A binder for the VRR-NUC domain-containing protein, one variant at a time

Target, VRR-NUC domain-containing protein: MGMRGQYKNKRDLNEPEIFAELRAYGLSVYSMDRPADALVGFMGRSYLVEVKGLKGKLTTPQETFLEGWKGDFTILRTVEDAASFARAVRAGGPVKFVEHRGVIS
Starting binder, a minibinder of 82 residues: QKSSSYYANPEVVKGFVELLESVKDNPEFKQHAIRMVKPNFLYMLKNGNYDLVKELLKSLKKLKDKEISEFFSSLFKSHLSQ

This is the structural model for those sequences.
Amino acid sequence: MGMRGQYKNKRDLNEPEIFAELRAYGLSVYSMDRPADALVGFMGRSYLVEVKGLKGKLTTPQETFLEGWKGDFTILRTVEDAASFARAVRAGGPVKFVEHRGVIS
Amino acid sequence: QKSSSYYANPEVVKGFVELLESVKDNPEFKQHAIRMVKPNFLYMLKNGNYDLVKELLKSLKKLKDKEISEFFSSLFKSHLSQ
Repeated sequence: MGMRGQYKNKRDLNEPEIFAELRAYGLSVYSMDRPADALVGFMGRSYLVEVKGLKGKLTTPQETFLEGWKGDFTILRTVEDAASFARAVRAGGPVKFVEHRGVIS
Repeated sequence: QKSSSYYANPEVVKGFVELLESVKDNPEFKQHAIRMVKPNFLYMLKNGNYDLVKELLKSLKKLKDKEISEFFSSLFKSHLSQ
């Protein structure tokens, strides 16, 4: 649950709020460093999530990963993005929201 | 560089290995990661990217996770049996 803002990582400041919102919708969220910020699960389906600030850009390694990635990859920038994403995931259909970079399967 | 050929660049599969490595010690997320990488692996097979597939399989063996290695090796073997 938590606000873990006491350490000085280069992770985006919105990440704890975004992950908390995803979990509040009942999604499983596993935080990681690479290749994205989190692996998100719901009802046997899986999604990669990257958190960026409002003007944040993908890094070169992230763009290289996406060249060959044939799964979902979604950039969330706000808590509202997280809520919209979580609702779409729970609905079970293709996820269409603010920013999607992968292939919708 | 992004034509229909995203192969030849080993960095393309590095992220697949990183994903599996990041989560393999959590049984639930390990299964999520396997399911996410599977279609990417099958796409490489469909397009005949066998050198890249073999490189990925070698890298996956370095994770020392029998389930991951056997799952993807069996997909390759099954494809070759077609």

The site on the target combines a greasy surface with polar edges. Strand residues Tyr30, Leu39 and Leu48 give it a hydrophobic middle, and Phe65 on a helix and Trp69 in a loop extend this to one side. Arg34 and Lys70 bring positive charge, while Ser28 and Ser46 offer hydrogen bonds. The binder meets this surface with two helices and the loop between them. Helix 1 runs from target Gly68 and Phe65, past Arg34, to Tyr30. Helix 2 starts near target Ser28 and ends beside Lys70.

The structures and the outcomes below are all computed; none comes from an experiment. Each variant is compared with the best design so far, and its changes are kept only if it takes that place.

1. The first variant is Tyr6Arg + Met36Arg. Computed binding goes down sharply, and the starting design remains the best. Binder Tyr6, in a loop, has no steady contact with the target. Met36, on helix 2, lies against target Leu39, Ser46, Tyr47, Leu48 and Trp69. The variant's predicted placement is not dependable, so its new contacts can't be read. A likely factor is the charge that Met36Arg brings to a largely hydrophobic patch, though the two changes are not separated.

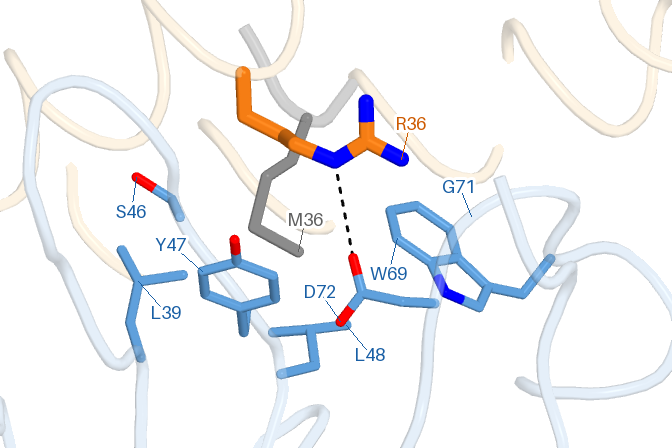
Close-up of Met36Arg, with the old side chain in gray, the new one in orange, and target residues including Leu39, Tyr47, Leu48 and Trp69 in blue. Here and below, any dashes link polar atoms that lie close in one sampled model; the description keeps to bonds found in a majority of the models.

2. Next comes Val23Gln + Asn26Leu, at the end of helix 1 and in the loop after it. Computed binding drops a long way, and neither change is kept. Before the change, binder Val23 packs against target Tyr30 and Leu39, and Asn26 also touches Tyr30. Afterwards the model finds no trustworthy position for the binder. Glutamine is polar where valine met hydrophobic side chains, which may contribute; the share of Asn26Leu is unknown.

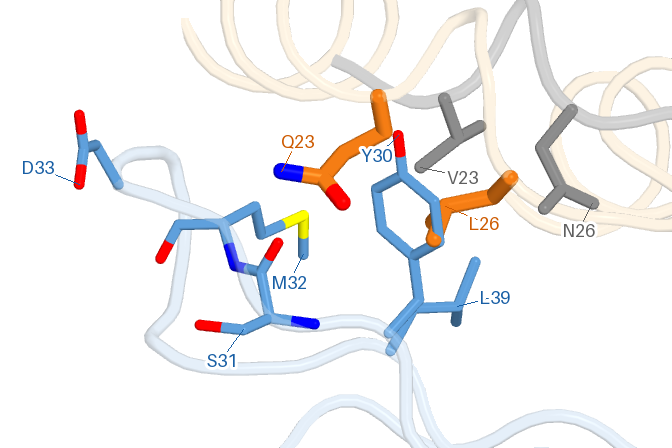
Close-up of Val23Gln and Asn26Leu, laid onto the earlier design's pose, with target Tyr30, Met32 and Leu39 among the residues drawn.

3. The variant Val12Leu + Leu42Glu follows. Computed binding goes up by a large margin, so this becomes the best design so far and both changes carry forward. Val12, on helix 1, packs only on target Gly68, whereas Leu12 also reaches Phe65 and Trp69. Nearby, binder Asn9 gains packing on Thr64 and a side-chain hydrogen bond to its backbone, and Glu11 gains packing on Pro61. Residue 42 has no steady target contact before or after. The larger hydrophobic side chain at 12 plausibly helps, but the gain belongs to the pair.

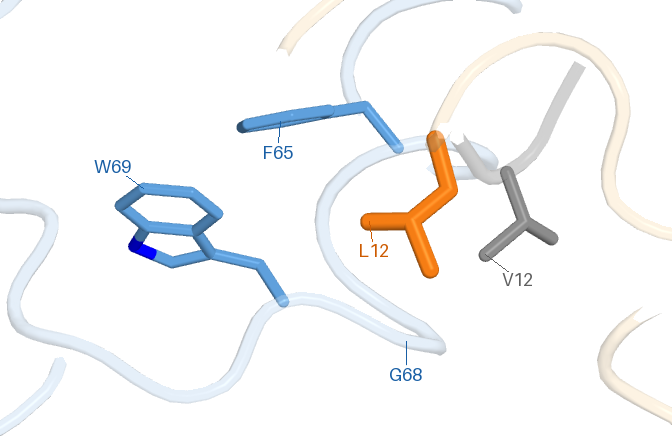
Close-up of Val12Leu beside target Phe65, Gly68 and Trp69.

4. Glu28Thr + Asn40Tyr alters both ends of helix 2. Computed binding falls sharply, and the best design so far stands. Thr28 loses the hydrogen bond that Glu28 makes to target Ser28. Tyr40 still packs on Trp69 and hydrogen-bonds to the backbone of Lys70, now adding that of Gly71, but it no longer packs on Lys70. Elsewhere, binder Phe29, Met36 and Tyr43 each lose a contact. The bulk of tyrosine may disturb its neighbors, although the lost bond at 28 could matter as much.

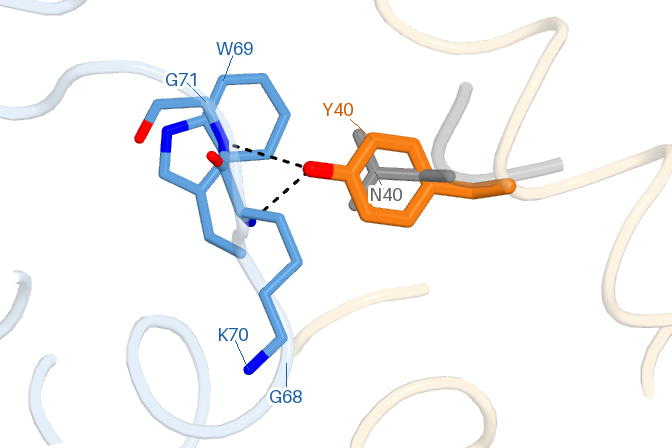
Close-up of Asn40Tyr with target Gly68, Trp69, Lys70 and Gly71.

5. In Glu11Arg + Glu18Val, both changes are on helix 1. The result is a large drop in computed binding, and both are dropped. Glu11 packs on target Pro61, Thr64 and Phe65; Glu18 packs on Arg34 and forms a salt bridge with it. The variant has no reliable predicted pose, so what replaces these contacts is unknown. Valine cannot form the salt bridge, but the contacts don't show which change does the damage.

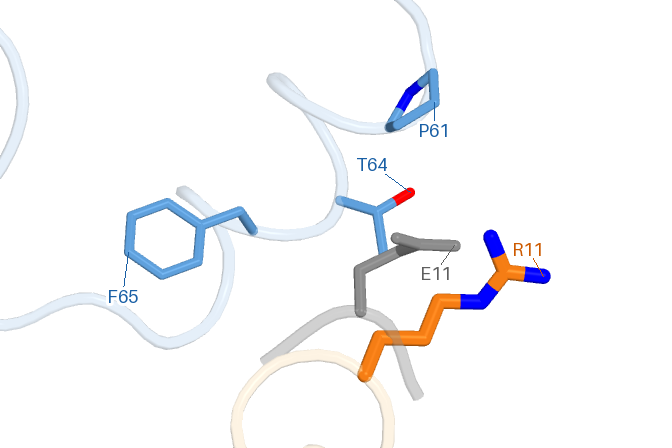
Close-up of Glu11Arg near target Pro61, Thr64 and Phe65.

6. Gly15Ile + Glu18Trp puts two larger side chains on the same helix. Computed binding goes down sharply, leaving the best design unchanged. Yet both newcomers find partners: Ile15 packs on target Pro35 and Phe65, where Gly15 had only slight contact, and Trp18 packs on Arg34 and Pro35. Binder Glu21 even gains a salt bridge with Arg34. Meanwhile Asn9, Glu11 and Leu12 lose packing on Thr64, Phe65 and Trp69 respectively. Perhaps the added bulk shifts the helix at the expense of these contacts.

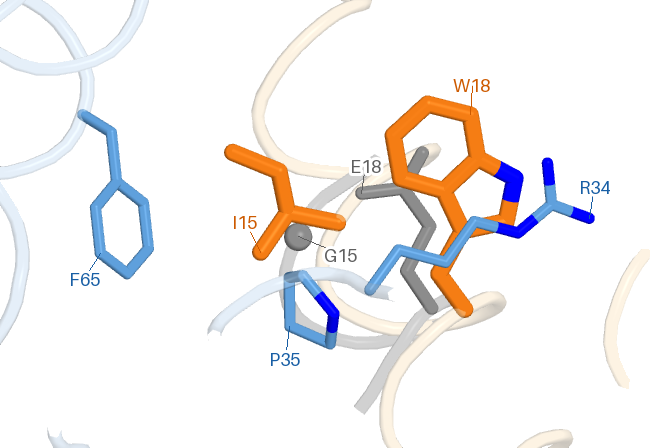
Close-up of Gly15Ile and Glu18Trp with target Arg34, Pro35 and Phe65.

7. The helix 2 pair His32Asp + Ile34Ala leaves computed binding about level, so the best design so far is retained without them. His32 packs on target Leu39, Gly41, Gly44 and Ser46 and hydrogen-bonds to Ser46. Asp32 keeps only the packing and hydrogen bond at Ser46. Residue 34 has no steady contact either way. Binder Leu19 gains Leu39, while Phe29 trades Val29 for Val40 and Gly41. The surviving polar link to Ser46, together with these gains, may offset what histidine gave.

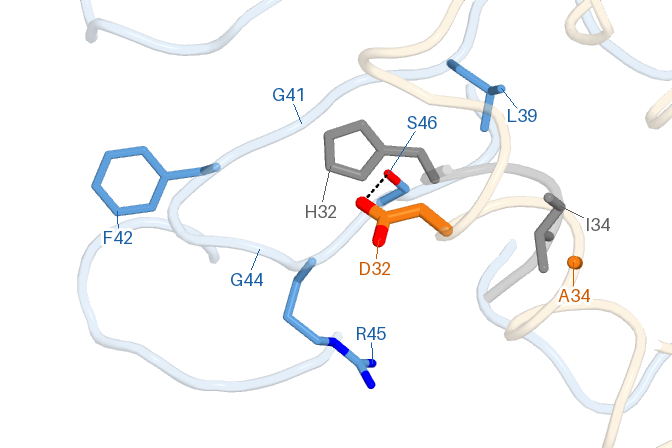
Close-up of His32Asp and Ile34Ala, with target Leu39, Gly41, Gly44 and Ser46 among the residues drawn.

8. Asn9Gln + Ser22Leu touches two hydrogen-bonding positions. Computed binding falls by a large amount, and neither change is adopted. The side chain of Asn9 bonds to the backbone of target Thr64. Ser22 packs on Met32, its side chain bonds to the backbone of Arg34, and its own backbone bonds to Tyr30. The variant's pose is too uncertain to read. Leucine cannot make serine's side-chain hydrogen bond, a possible part of the loss, but Asn9Gln may share the blame.

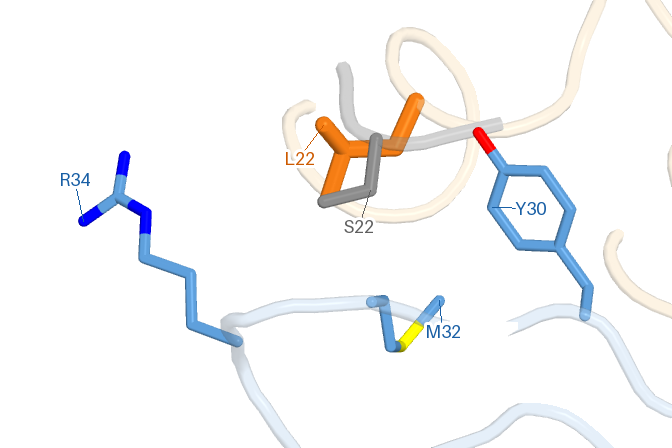
Close-up of Ser22Leu near target Tyr30, Met32 and Arg34.

9. Arg35Glu + Asn40Asp adds negative charge to helix 2. Again computed binding goes down sharply, and the best design so far keeps its place. Arg35 gives up its side-chain hydrogen bond to the backbone of target Gly44, and Glu35 finds no steady partner. Asp40 has only weak contact with Gly68, Trp69 and Lys70, where Asn40 packed on the last two and bonded to the Lys70 backbone. Losing both hydrogen bonds is a reasonable explanation, with the two positions not separated.

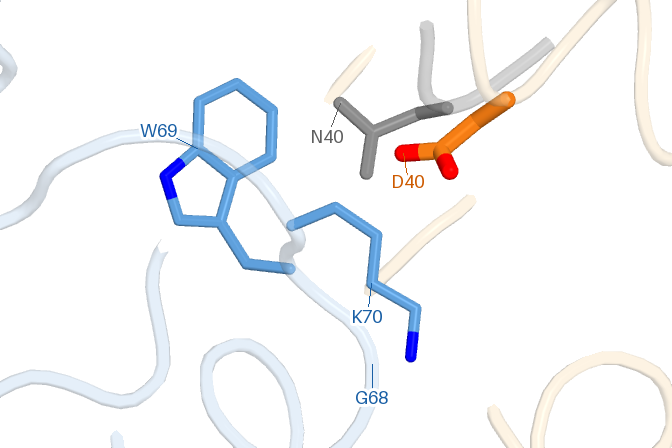
Close-up of Asn40Asp with target Gly68, Trp69 and Lys70.

10. With Glu18Ala + Pro39Ala, computed binding barely moves, and the best design so far is not replaced. Ala18 still packs on target Arg34 but has no salt bridge, and binder Ser22 loses its hydrogen bond to the Arg34 backbone. Residue 39 has no steady contact before or after. The level result suggests that the salt bridge from Glu18 adds little to predicted binding.

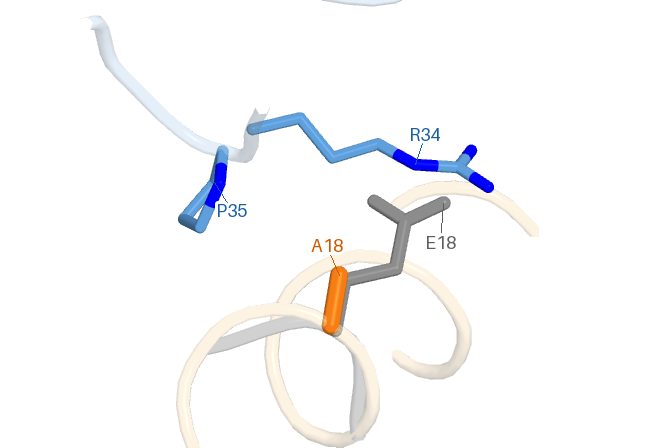
Close-up of Glu18Ala beside target Arg34 and Pro35.

11. Asn9Ile + Tyr43Phe makes two side chains less polar. Computed binding goes down by a wide margin, and both changes are set aside. Ile9 loses the packing on target Thr64 and the hydrogen bond to its backbone, although binder Ala8 now packs there. Phe43 continues to pack on Lys70, just as Tyr43 did. Since the visible loss is at 9, isoleucine's inability to replace asparagine's hydrogen bond is the likelier cause.

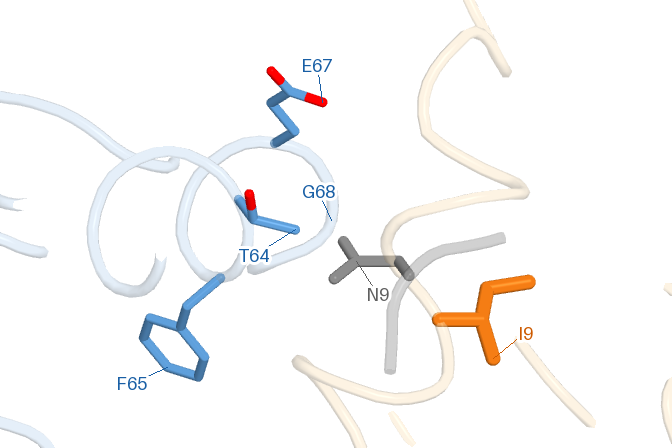
Close-up of Asn9Ile with target Thr64, Phe65, Glu67 and Gly68.

12. Gly15His + Glu18Ser returns to the middle of helix 1. Computed binding drops heavily, so the best design so far is unchanged. Gly15 lies close to target Pro35 and Phe65 with only slight contact, and Glu18 has its packing and salt bridge at Arg34. No confident arrangement is predicted for the variant. Histidine is much larger than glycine, and this may be too much for a tight spot, but the serine's effect is not isolated.

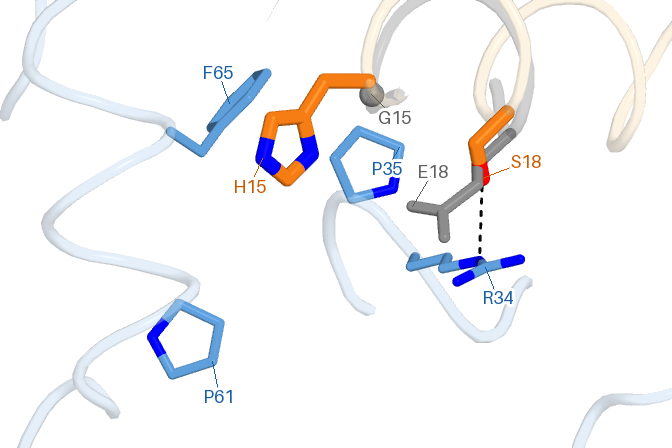
Close-up of Gly15His and Glu18Ser near target Arg34, Pro35, Pro61 and Phe65.

13. Leu19Phe + Pro39Ala comes next. Computed binding falls far, and neither change is carried forward. Phe19 actually touches more of the target than Leu19: it keeps Met32 and Pro35 and adds Leu39 and Leu48. Binder Asn9, however, loses its packing on Thr64. Pro39Ala was harmless beside Glu18Ala, so suspicion falls on Phe19, whose larger ring may fit less well despite its added contacts.

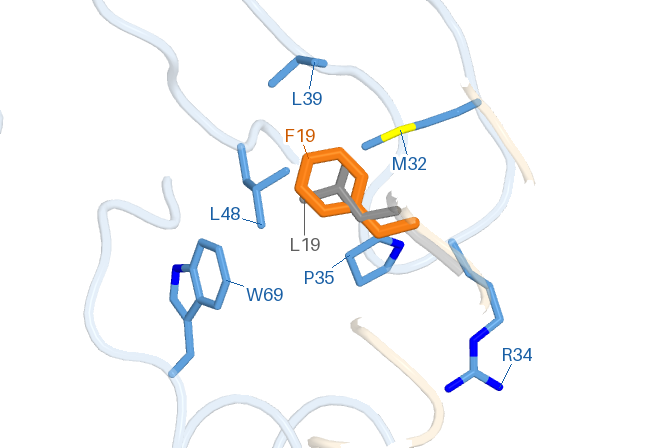
Close-up of Leu19Phe with target Met32, Pro35, Leu39 and Leu48 among the residues drawn.

14. The variant Leu12Val + Leu20Phe restores the original residue at 12. Computed binding goes down sharply, and Leu12 stays. Val12 keeps target Phe65 and Gly68 but loses Trp69. Residue 20 has no steady contact in either form. Binder His32, Arg35 and Asn40 each gain a contact, which evidently does not compensate. The shorter side chain at 12 fits the loss, though Leu20Phe could also contribute.

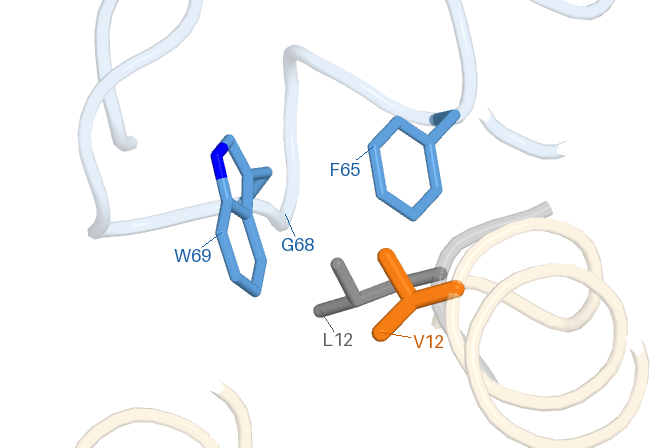
Close-up of Leu12Val beside target Phe65, Gly68 and Trp69.

15. Val23Asp + Asn26Ala revisits the end of helix 1. The outcome is a large fall in computed binding, and the best design so far remains. Val23 and Asn26 both pack on target Tyr30 beforehand; afterwards the predicted pose cannot be trusted. A charged aspartate is poorly suited to replace valine against an aromatic ring, which may explain part of the fall.

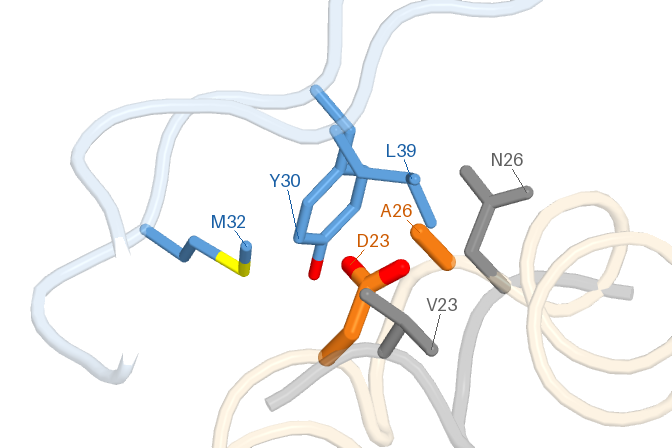
Close-up of Val23Asp and Asn26Ala, laid onto the earlier design's pose, with target Tyr30, Met32 and Leu39.

16. Leu19Ile + Val23Ile exchanges hydrophobic residues for others of similar character. Even so, computed binding goes down sharply, and both changes are rejected. Ile19 keeps target Pro35 and gains Leu48 but loses Met32. Ile23 has no steady contact, where Val23 packed on Tyr30. Binder Ser22 loses its hydrogen bond to the Arg34 backbone, and Phe29 loses Val29 and Leu39. Side-chain shape, not just greasiness, seems to matter here.

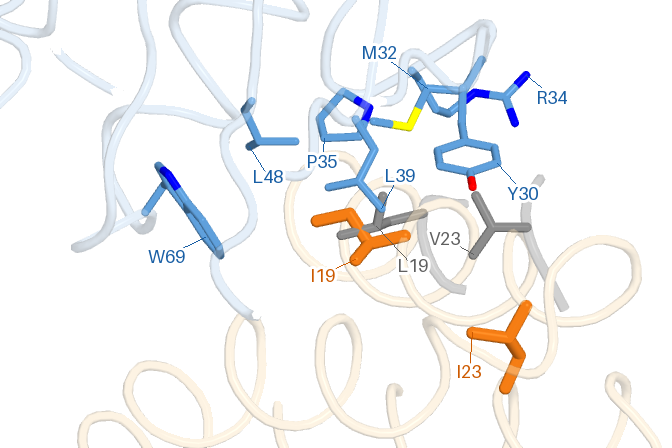
Close-up of Leu19Ile and Val23Ile, with target Tyr30, Met32, Pro35 and Leu48 among the residues drawn.

17. Glu11Trp + Phe29Ser changes one residue on each helix. Computed binding falls by a large margin, and the best design so far holds. Trp11 packs on the same target residues as Glu11: Pro61, Thr64 and Phe65. Ser29 keeps only Tyr30, whereas Phe29 also covered Ser28, Val29 and Leu39. Binder Leu12 loses Trp69 as well. The small, polar serine probably leaves hydrophobic surface uncovered, but Trp11 is not cleared.

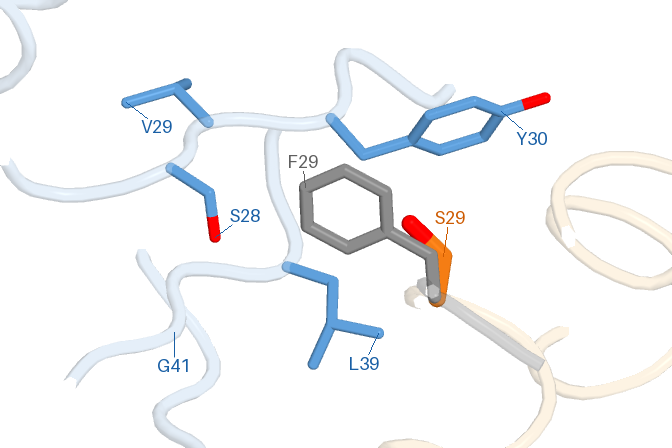
Close-up of Phe29Ser with target Ser28, Val29, Tyr30, Leu39 and Gly41.

18. Glu18Gln + Tyr43Asp redistributes charge between the helices. Computed binding goes up clearly, making this the new best design, with both changes kept. Gln18 still packs on target Arg34 without the salt bridge. Asp43 packs on Lys70, as Tyr43 did, and adds a salt bridge to it. Binder Pro39 now packs on Lys70, and Asn40 gains a hydrogen bond to the Gly68 backbone while losing its packing on Trp69. Opposite charges at 43 and Lys70 offer a sensible reason, though the pair was not split.

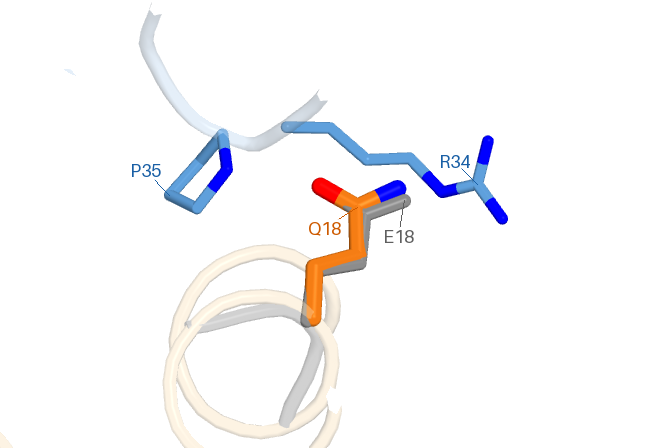
Close-up of Glu18Gln beside target Arg34 and Pro35.

The overall best design is this last variant. It differs from the start by Val12Leu, Glu18Gln, Leu42Glu and Tyr43Asp, and its computed binding is far better than the starting design's.

Final binder: QKSSSYYANPELVKGFVQLLESVKDNPEFKQHAIRMVKPNFEDMLKNGNYDLVKELLKSLKKLKDKEISEFFSSLFKSHLSQ

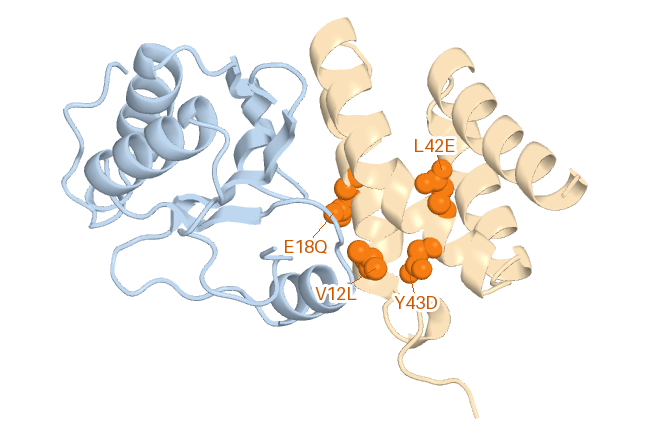
The whole final complex, with the target in pale blue, the binder in pale orange, and the side chains that differ from the start as orange spheres.

What the predictions favor for this target is a hydrophobic core with well-placed polar contacts around it. On helix 1, leucine at 12 suits Phe65, Gly68 and Trp69 better than valine does, as both variants there suggest. Leucine at 19 and valine at 23 face Met32, Pro35 and Tyr30. Every replacement tried at either position comes with a large loss, including other hydrophobic residues, so close fit appears important. On helix 2, Phe29 and Met36 cover the greasy strand surface, and the predictions advise against a small polar residue at 29 or a positive charge at 36.

Around this core, asparagine at 9 and 40 reaches backbone on the target, at Thr64 and near Lys70, and each substitute tried accompanies a sharp fall. Ser22, Glu28 and Arg35 also supply hydrogen bonds worth keeping, though each was tested only once and alongside another change. At 43, an acidic side chain suits Lys70. At 18, the salt bridge with Arg34 appears dispensable: alanine is tolerated and glutamine belongs to the best design, while valine, tryptophan and serine appear only in losing pairs. Position 32 tolerates aspartate, which keeps the link to Ser46. Glycine at 15 is best left small, and Glu11 left alone, with the caution that their variants always included a second change.